Designing a nanobody against a Nocardia Tox-REase-7 domain

A threonine on one of the target's helices sits at the heart of this binding site, offering both a hydroxyl group and a small greasy methyl group. The target is a Tox-REase-7 domain-containing protein from Nocardia, possibly just one domain of it, and the binder is a 120-residue nanobody. All structures and binding outcomes here come from computation, with no experimental measurements behind them.

Target sequence: MRRNKLEGAKGEARAGIDPVKPKESFVGSTGARRVPDDIDHGQKRLTEVKNVQQQSLTEQIKDDLIYCQTNGYEFVLITDTNTKLTAPLQGLVDQGRIKHVTMDLQS

Starting nanobody: QVQLQESGGGLVQAGGSLRLSCAASGSVSNIVAMGWYRQAPGKQRELVAHSPEGSIPKYADSVKGRFTISRDNAKNTVYLQMNSLKPEDTAVYYCNAKQLMEDLSITDYWGQGTQVTVSS

Predicted starting complex, target first:
Amino acid sequence: MRRNKLEGAKGEARAGIDPVKPKESFVGSTGARRVPDDIDHGQKRLTEVKNVQQQSLTEQIKDDLIYCQTNGYEFVLITDTNTKLTAPLQGLVDQGRIKHVTMDLQS
Amino acid sequence: QVQLQESGGGLVQAGGSLRLSCAASGSVSNIVAMGWYRQAPGKQRELVAHSPEGSIPKYADSVKGRFTISRDNAKNTVYLQMNSLKPEDTAVYYCNAKQLMEDLSITDYWGQGTQVTVSS
């Protein structure tokens, strides 16, 4: 959705994602090419920024999680303070498999 | 459910080469990475080379430019070509496979290890 892409770009900027850093892709376990908002190889960290009202456990997030677990990386999911995580995604956060960070992505 | 069998280890003089092989058998679907680790006496096991699906291989700094990991997916086999061997490379080398489970967790499988000894 075009509105969601604009909100995503604003969220990325507020979360400090470097807009000029070339984004890296990988082929996920689902076969899809994924382009996370950031991959920091030095810190072994993958970051996704989601500025949405509700976030579910999408195939993108599954592939990102698998990448992180396979490579020994930390998966950081940054959302707006008002974003609600669906139960499956919240479960992964509660298990410590995804690090959920909230911040004000909309003001 | 995945069994790993290493081969190709042995005694070699410094500067020489060895090629390790590791064949995976059993329930080999959804293997998302294979790799090589090593353990010298009195040290912790360390990564040597890691070959994930969909991404380029990664190497320990100490082996970059000398070791090359490759895979033959038709044979479920991973290889480690070790060139310009040094006495410091002496260790037991272990094959590793990472299998994706239905709950999105990763299960690690390990071979029994193959000894590599590099004499000066």

Numbering runs sequentially along each chain and follows no antibody scheme. That threonine is the target's Thr70, and the starting nanobody reaches it from two of its three binding loops, the CDRs. In CDR2, His50 rests against Thr70 and hydrogen-bonds to its backbone and to the target's Asn71, while Gly54 pairs with a target strand at Val27. In CDR3, Lys98 also leans on Thr70, and Leu100, Leu104 and Ile106 lie along the same helix.

Each mutant is built on, and compared with, the working design, meaning the best sequence so far.

1. The Gly54Asp mutant is predicted to bind more loosely than the working design. In CDR2, the binder's Gly54 makes a backbone-to-backbone hydrogen bond with the target's Val27, whereas aspartate only grazes Val27, Gly28 and Ser29. Glycine permits close approaches and unusual backbone angles, and the pairing may need that freedom. Gly54 stays.

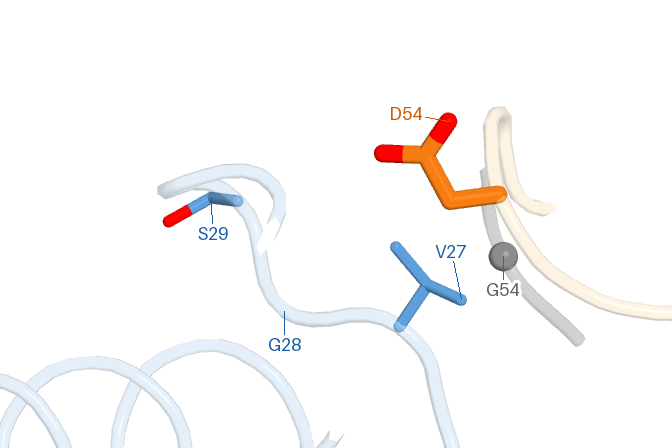
Gly54Asp beside the target's Val27, Gly28 and Ser29, with the old side chain in gray, the new one in orange and target residues in blue. The close-ups each come from a single predicted structure, whose polar contacts are dashed; only those that persist from model to model count as bonds in the text.

2. Gly54Tyr + Leu104Phe is expected to weaken binding greatly. The binder's Leu104, in CDR3, normally nestles against the target's Lys62 and Leu65, with backbone hydrogen bonds to Gln69 and Arg97. The mutant cannot be placed reliably on the target. Either aromatic ring could be too bulky for its spot, and neither is kept.

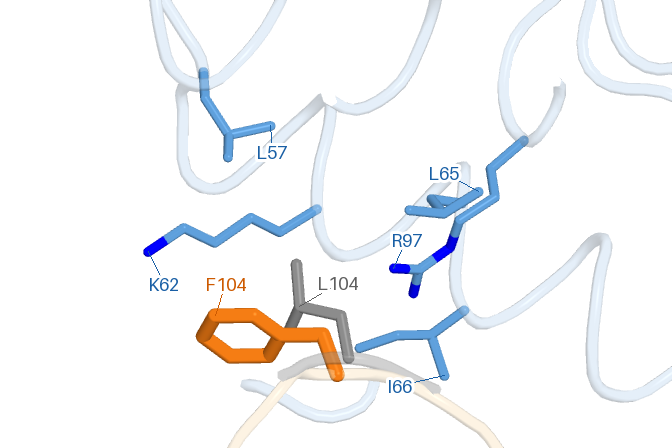
Leu104Phe, laid onto the earlier design's pose, near the target's Lys62, Leu65, Ile66 and Arg97.

3. With Ala33Phe, the modelled interaction is badly undermined. The binder's Ala33, in CDR1, just brushes the target's Thr70, and with phenylalanine no trustworthy binding arrangement emerges. A light contact need not mean spare room: the ring probably crowds the helix or the binder's own loops. Alanine remains.

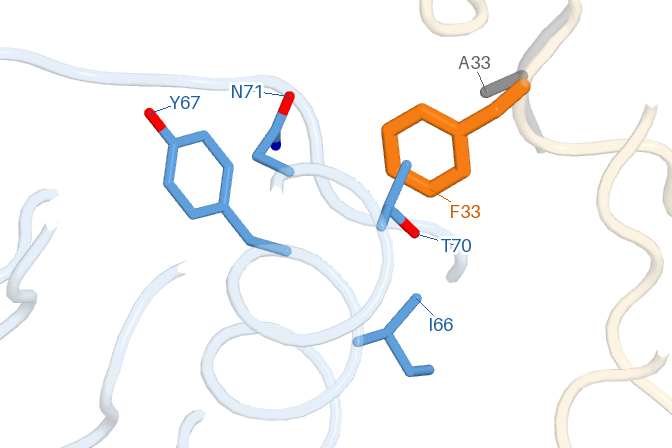
Ala33Phe, laid onto the earlier design's pose, near the target's Ile66, Tyr67, Thr70 and Asn71.

4. For Leu104Ile + Ser105Tyr, predicted binding moves downward. Isoleucine shifts leucine's branch next to the CDR3 backbone, and tyrosine replaces a serine that only skims the target's Gln69 and Arg97. Either could disturb the backbone hydrogen bonds here, but the mutant's placement is too uncertain to tell. Both are dropped.

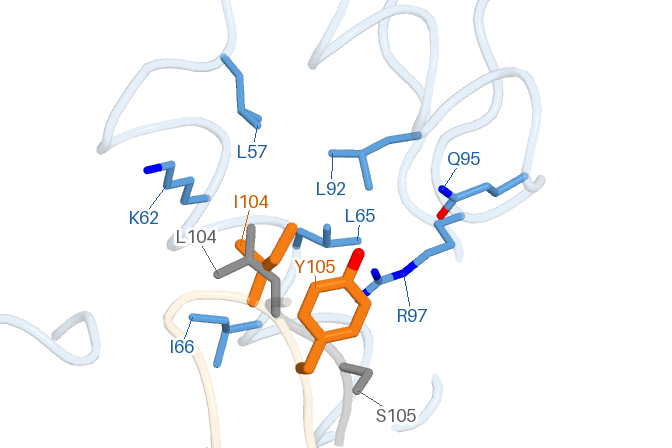
Leu104Ile + Ser105Tyr with the target's Lys62, Leu65, Ile66, Leu92, Gln95 and Arg97.

5. The Asp103Gly + Ile106Leu form is predicted to grip the target less tightly. In the working design's CDR3, Asp103 makes a backbone hydrogen bond to the target's Arg97, and Ile106 lies against Gln69. Glycine may loosen the loop and leucine may fit differently, though no dependable model of the complex shows which. The working design is unchanged.

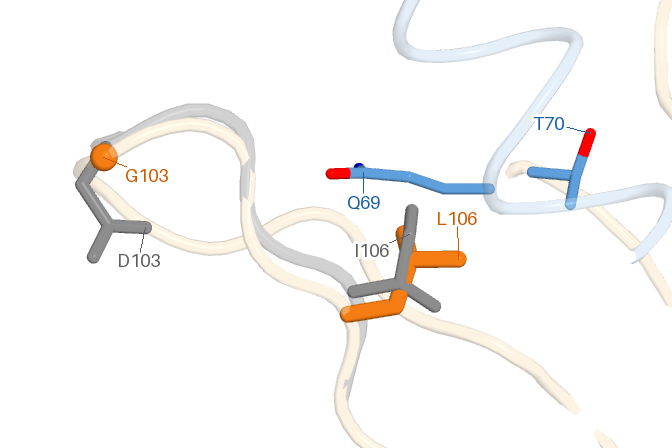
Asp103Gly + Ile106Leu, with the target's Gln69 and Thr70.

6. The Ser105Arg mutant is predicted to bind more tightly than the working design. Where serine hardly reaches the target, the new CDR3 arginine lies against the target's Arg97. That brings positive charges together, which usually costs something. However, arginines have long chains and flat ends that can stack, and the added contact plausibly outweighs the repulsion. Arg105 joins the working design.

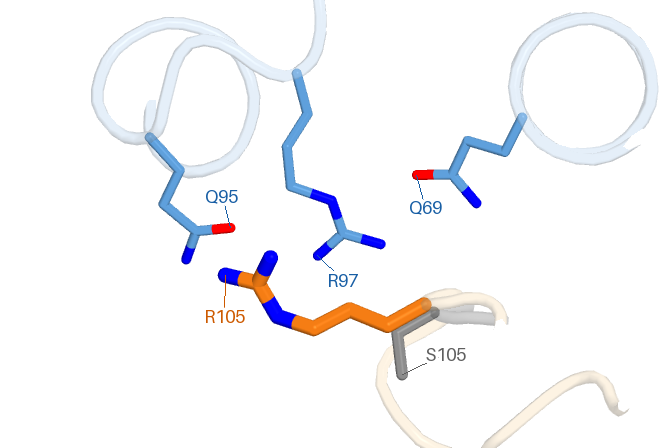
Ser105Arg beside the target's Gln69, Gln95 and Arg97.

7. Lys58Met + Asp103Asn is expected to improve binding greatly. In CDR2, the binder gives up lysine's hydrogen bond to the target's Tyr73, and methionine settles against Asn71. Asn103 keeps the backbone bond to Arg97, while the binder's Leu104 now also reaches Ile66. Methionine is flexible like lysine but uncharged, so it may be easier to bury, though this pair alone cannot assign the credit. Both substitutions are carried forward.

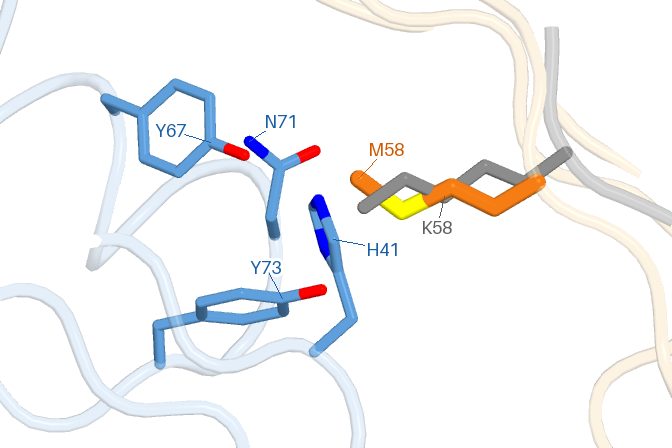
Lys58Met among the target's His41, Tyr67, Asn71 and Tyr73.

8. After Glu53Leu + Asn103Asp, the modelled interaction is essentially undisturbed. Either residue at CDR2 position 53 only brushes the target's Val27, and either at 103 bonds to Arg97 through its backbone. Restoring aspartate at no evident cost hints that Met58 drove the previous gain, although Glu53Leu could be masking a loss. The working design keeps Glu53 and Asn103.

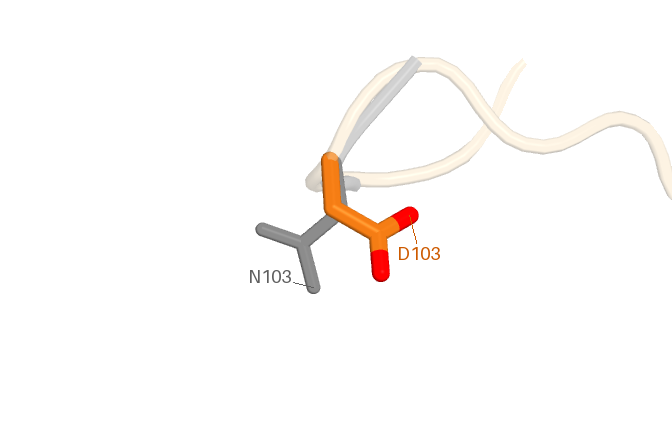
Asn103Asp, with no target residue close enough to be drawn.

9. For Met58Leu + Lys98Tyr, predicted binding falls steeply. The binder's Met58 sits against the target's Asn71, and its Lys98 against Thr70. Both slender, flexible side chains become wider ones, and no credible placement is found. Crowding at the helix is a reasonable guess, but either substitution could be responsible. Neither is adopted.

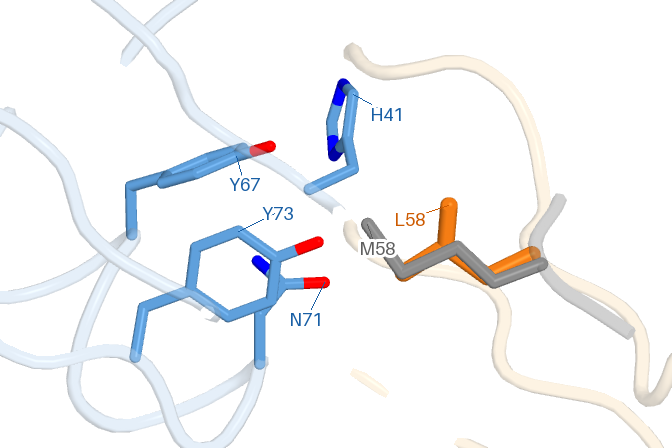
Met58Leu near the target's His41, Tyr67, Asn71 and Tyr73.

10. The Thr107Ser form is predicted to hold the target about as tightly as before. This CDR3 position makes no consistent contact with the target as either residue, so removing a methyl group probably has little to disturb. Thr107 stays.

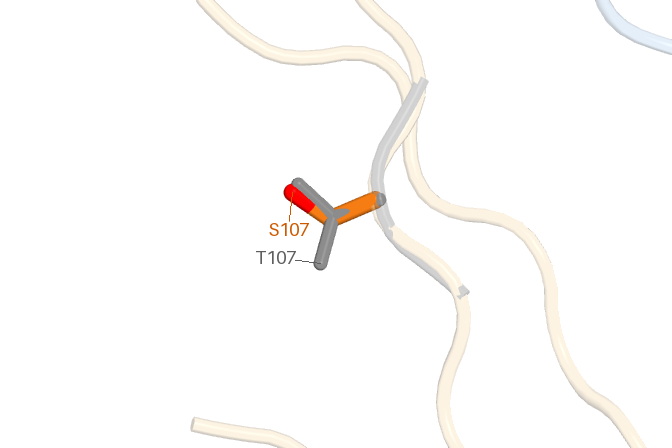
Thr107Ser, with no target residue near enough to appear.

11. The Gly54Leu + Ile106Thr mutant is predicted to bind far more loosely than the working design. Leu54 touches the target's Val27, but glycine's backbone pairing is gone. Thr106 stays against Gln69 and adds a backbone hydrogen bond to it, while the binder's His50 no longer rests on Thr70. The new contacts seem a poor trade for the old, consistent with the aspartate result at position 54. Both are discarded.

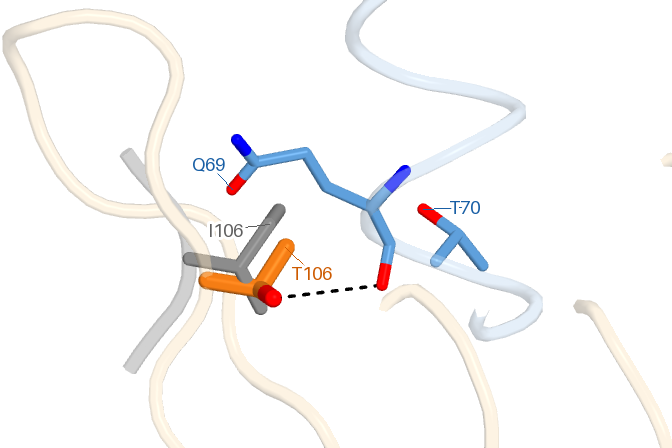
Ile106Thr beside the target's Gln69 and Thr70.

12. Pro52Leu is expected to weaken binding sharply. The binder's Pro52, in CDR2, lightly touches the target's Thr70 and Asn71. Leucine reaches Tyr67, but the binder's His50 and Val32 (a CDR1 contact in the working design) stop pressing on Thr70, and Gly54 loses its bond to Val27. Proline's small, rigid ring probably holds the loop in a shape that serves these neighbors, and it is retained.

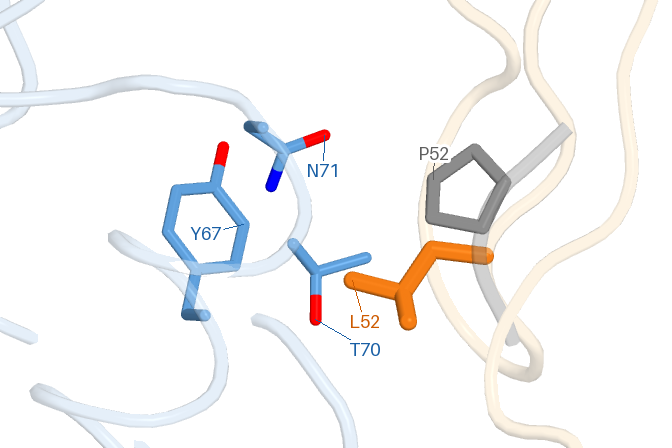
Pro52Leu near the target's Tyr67, Thr70 and Asn71.

13. With Met58Asn + Ile106Leu, the modelled interaction is severely undermined. The shorter, polar Asn58 scarcely reaches the target's Asn71. Leu106 spreads from Gln69 onto Thr70, while the binder's His50 and Lys98 lose their close fit there, and His50 also loses its hydrogen bond to Asn71. Either substitution may have shifted the nanobody on the helix, and neither is kept.

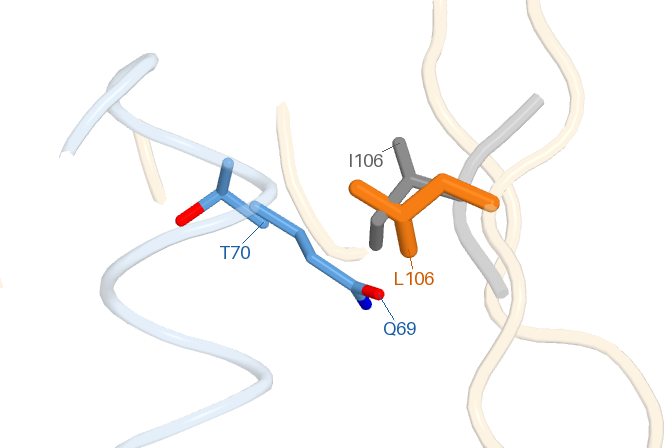
Ile106Leu beside the target's Gln69 and Thr70.

14. For Ser55Thr, predicted binding holds roughly level. Serine at this CDR2 position only grazes the target's Phe26 and Tyr67, while threonine, with its extra methyl group, sits snugly against both rings. The added contact looks favorable but brings no clear benefit, so Ser55 stays.

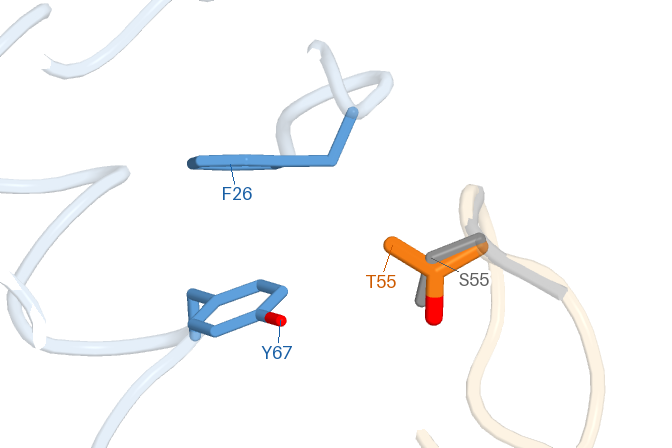
Ser55Thr next to the target's Phe26 and Tyr67.

15. The Met58Asn + Arg105Thr form is predicted to grip the target far less tightly. Asn58 has no lasting target contact, Thr105 only skims the target's Gln69 and Arg97, and the binder's Leu104 slips off Ile66. Both replacements appear too short to do their predecessors' jobs, though their shares of the loss are unknown. Met58 and Arg105 remain.

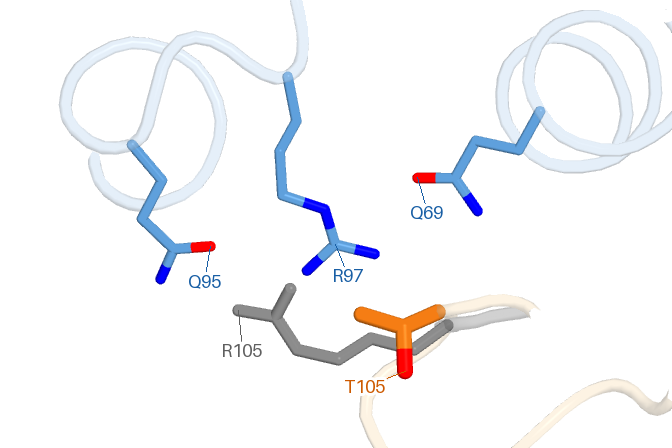
Arg105Thr near the target's Gln69, Gln95 and Arg97.

16. The Ser55Ile + Leu104Tyr mutant is predicted to bind much more loosely than the working design. Ile55 meets the target's Phe26 and Tyr67, as threonine does, but the neighboring Gly54 loses its bond to Val27. Tyr104 still lies against the target's Lys62, Leu65 and Ile66 and bonds to Arg97, yet its backbone bond to Gln69 disappears. The larger side chains may push the backbones out of register. Both are dropped.

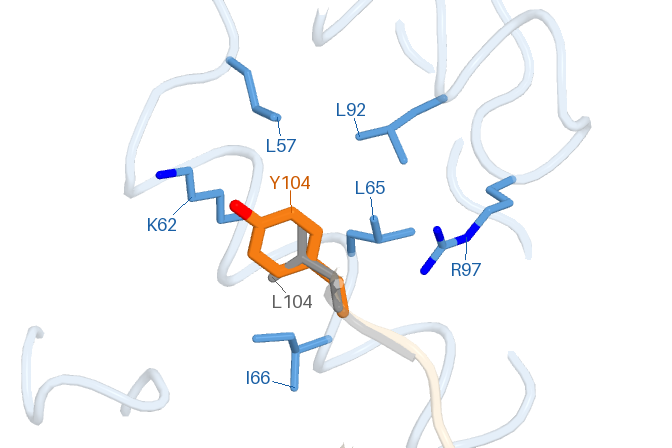
Leu104Tyr among the target's Lys62, Leu65, Ile66, Leu92 and Arg97.

17. Pro52Thr + Arg105Thr is expected to weaken binding greatly. Thr52 brushes the target's Thr70 and Asn71 much as proline does, and the binder's Met58 even gains contact with Tyr73. Thr105, however, gives up the close fit against Arg97. That loss, a more flexible CDR2, or both could explain the outcome. The working design stands.

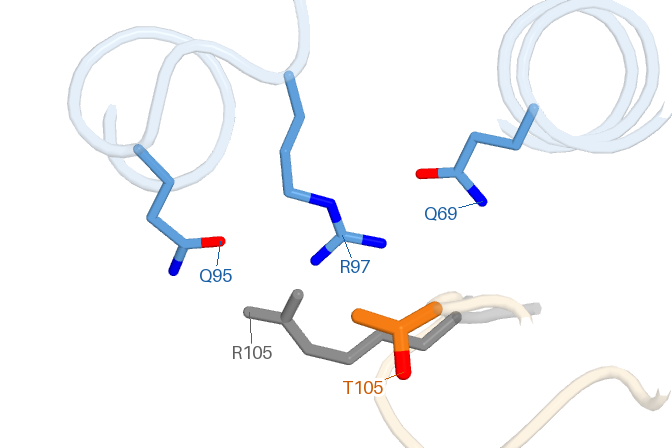
Arg105Thr with the target's Gln69, Gln95 and Arg97.

18. With Leu100Tyr, the modelled interaction is heavily undermined. Tyrosine still lies against the target's Ile66, and the binder's Ile106 gains contact with Thr70, but Asn103 loses its backbone hydrogen bond to Arg97. The larger ring probably displaces CDR3, with effects several residues away. Leu100 stays.

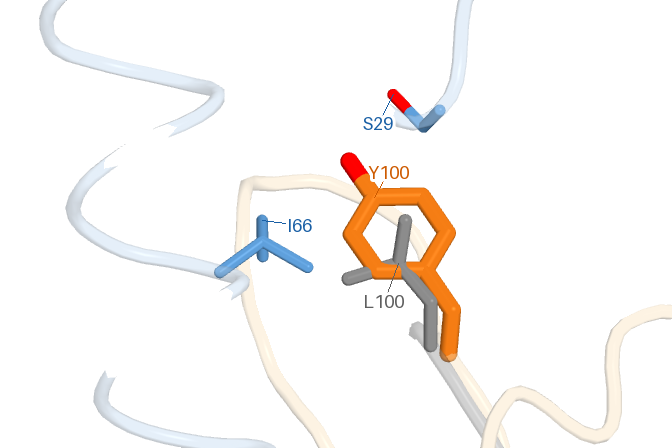
Leu100Tyr near the target's Ser29 and Ile66.

The best design overall is the mutant from step 7, carrying Lys58Met + Asp103Asn + Ser105Arg. It is predicted to bind far better than the starting nanobody, and its modelled interface is moderately confident.

Final nanobody: QVQLQESGGGLVQAGGSLRLSCAASGSVSNIVAMGWYRQAPGKQRELVAHSPEGSIPMYADSVKGRFTISRDNAKNTVYLQMNSLKPEDTAVYYCNAKQLMENLRITDYWGQGTQVTVSS

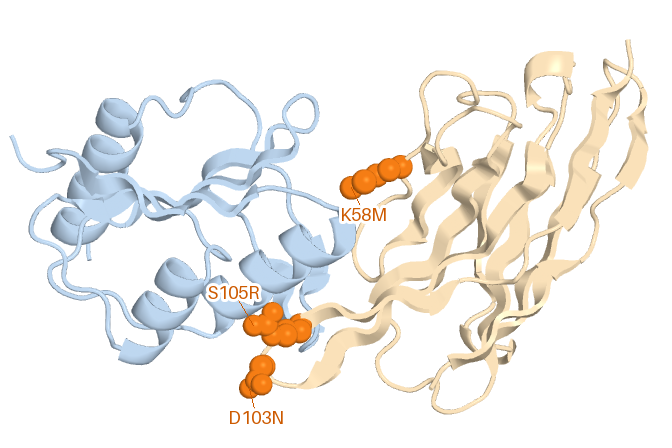
The whole final complex, with the target in pale blue, the binder in pale orange and side chains that differ from the start as orange spheres.

So what does this target want? The predictions favor a binder that closely follows the helix from Lys62 to Asn71. The binder's Val32, His50 and Lys98 surround the target's Thr70, with His50 supplying hydrogen bonds. Leucines at binder positions 100 and 104 cover Ile66, Leu104 also meets Lys62 and Leu65, and Ile106 rests on Gln69. Backbone hydrogen bonds secure the edges, from Gly54 to the target's Val27, from Asn103 and Leu104 to Arg97, and from Leu104 to Gln69.

Reach is favored in two places: arginine at binder position 105, despite the like charge of the target's Arg97, and, on less direct evidence, a long, uncharged methionine at 58. Position 103 appears to accept asparagine or aspartate, and modest changes at 53, 55 and 107 seem tolerated without gain.

The predictions argue against replacing the binder's Gly54 or Pro52 and against aromatic rings at 33 and 100. Rings at 98 and 104 and short polar residues at 58 and 105 also fare poorly, though those substitutions are tested only in pairs. Above all, they disfavor gaining a contact at the expense of the backbone hydrogen bonds or the fit around the target's Thr70.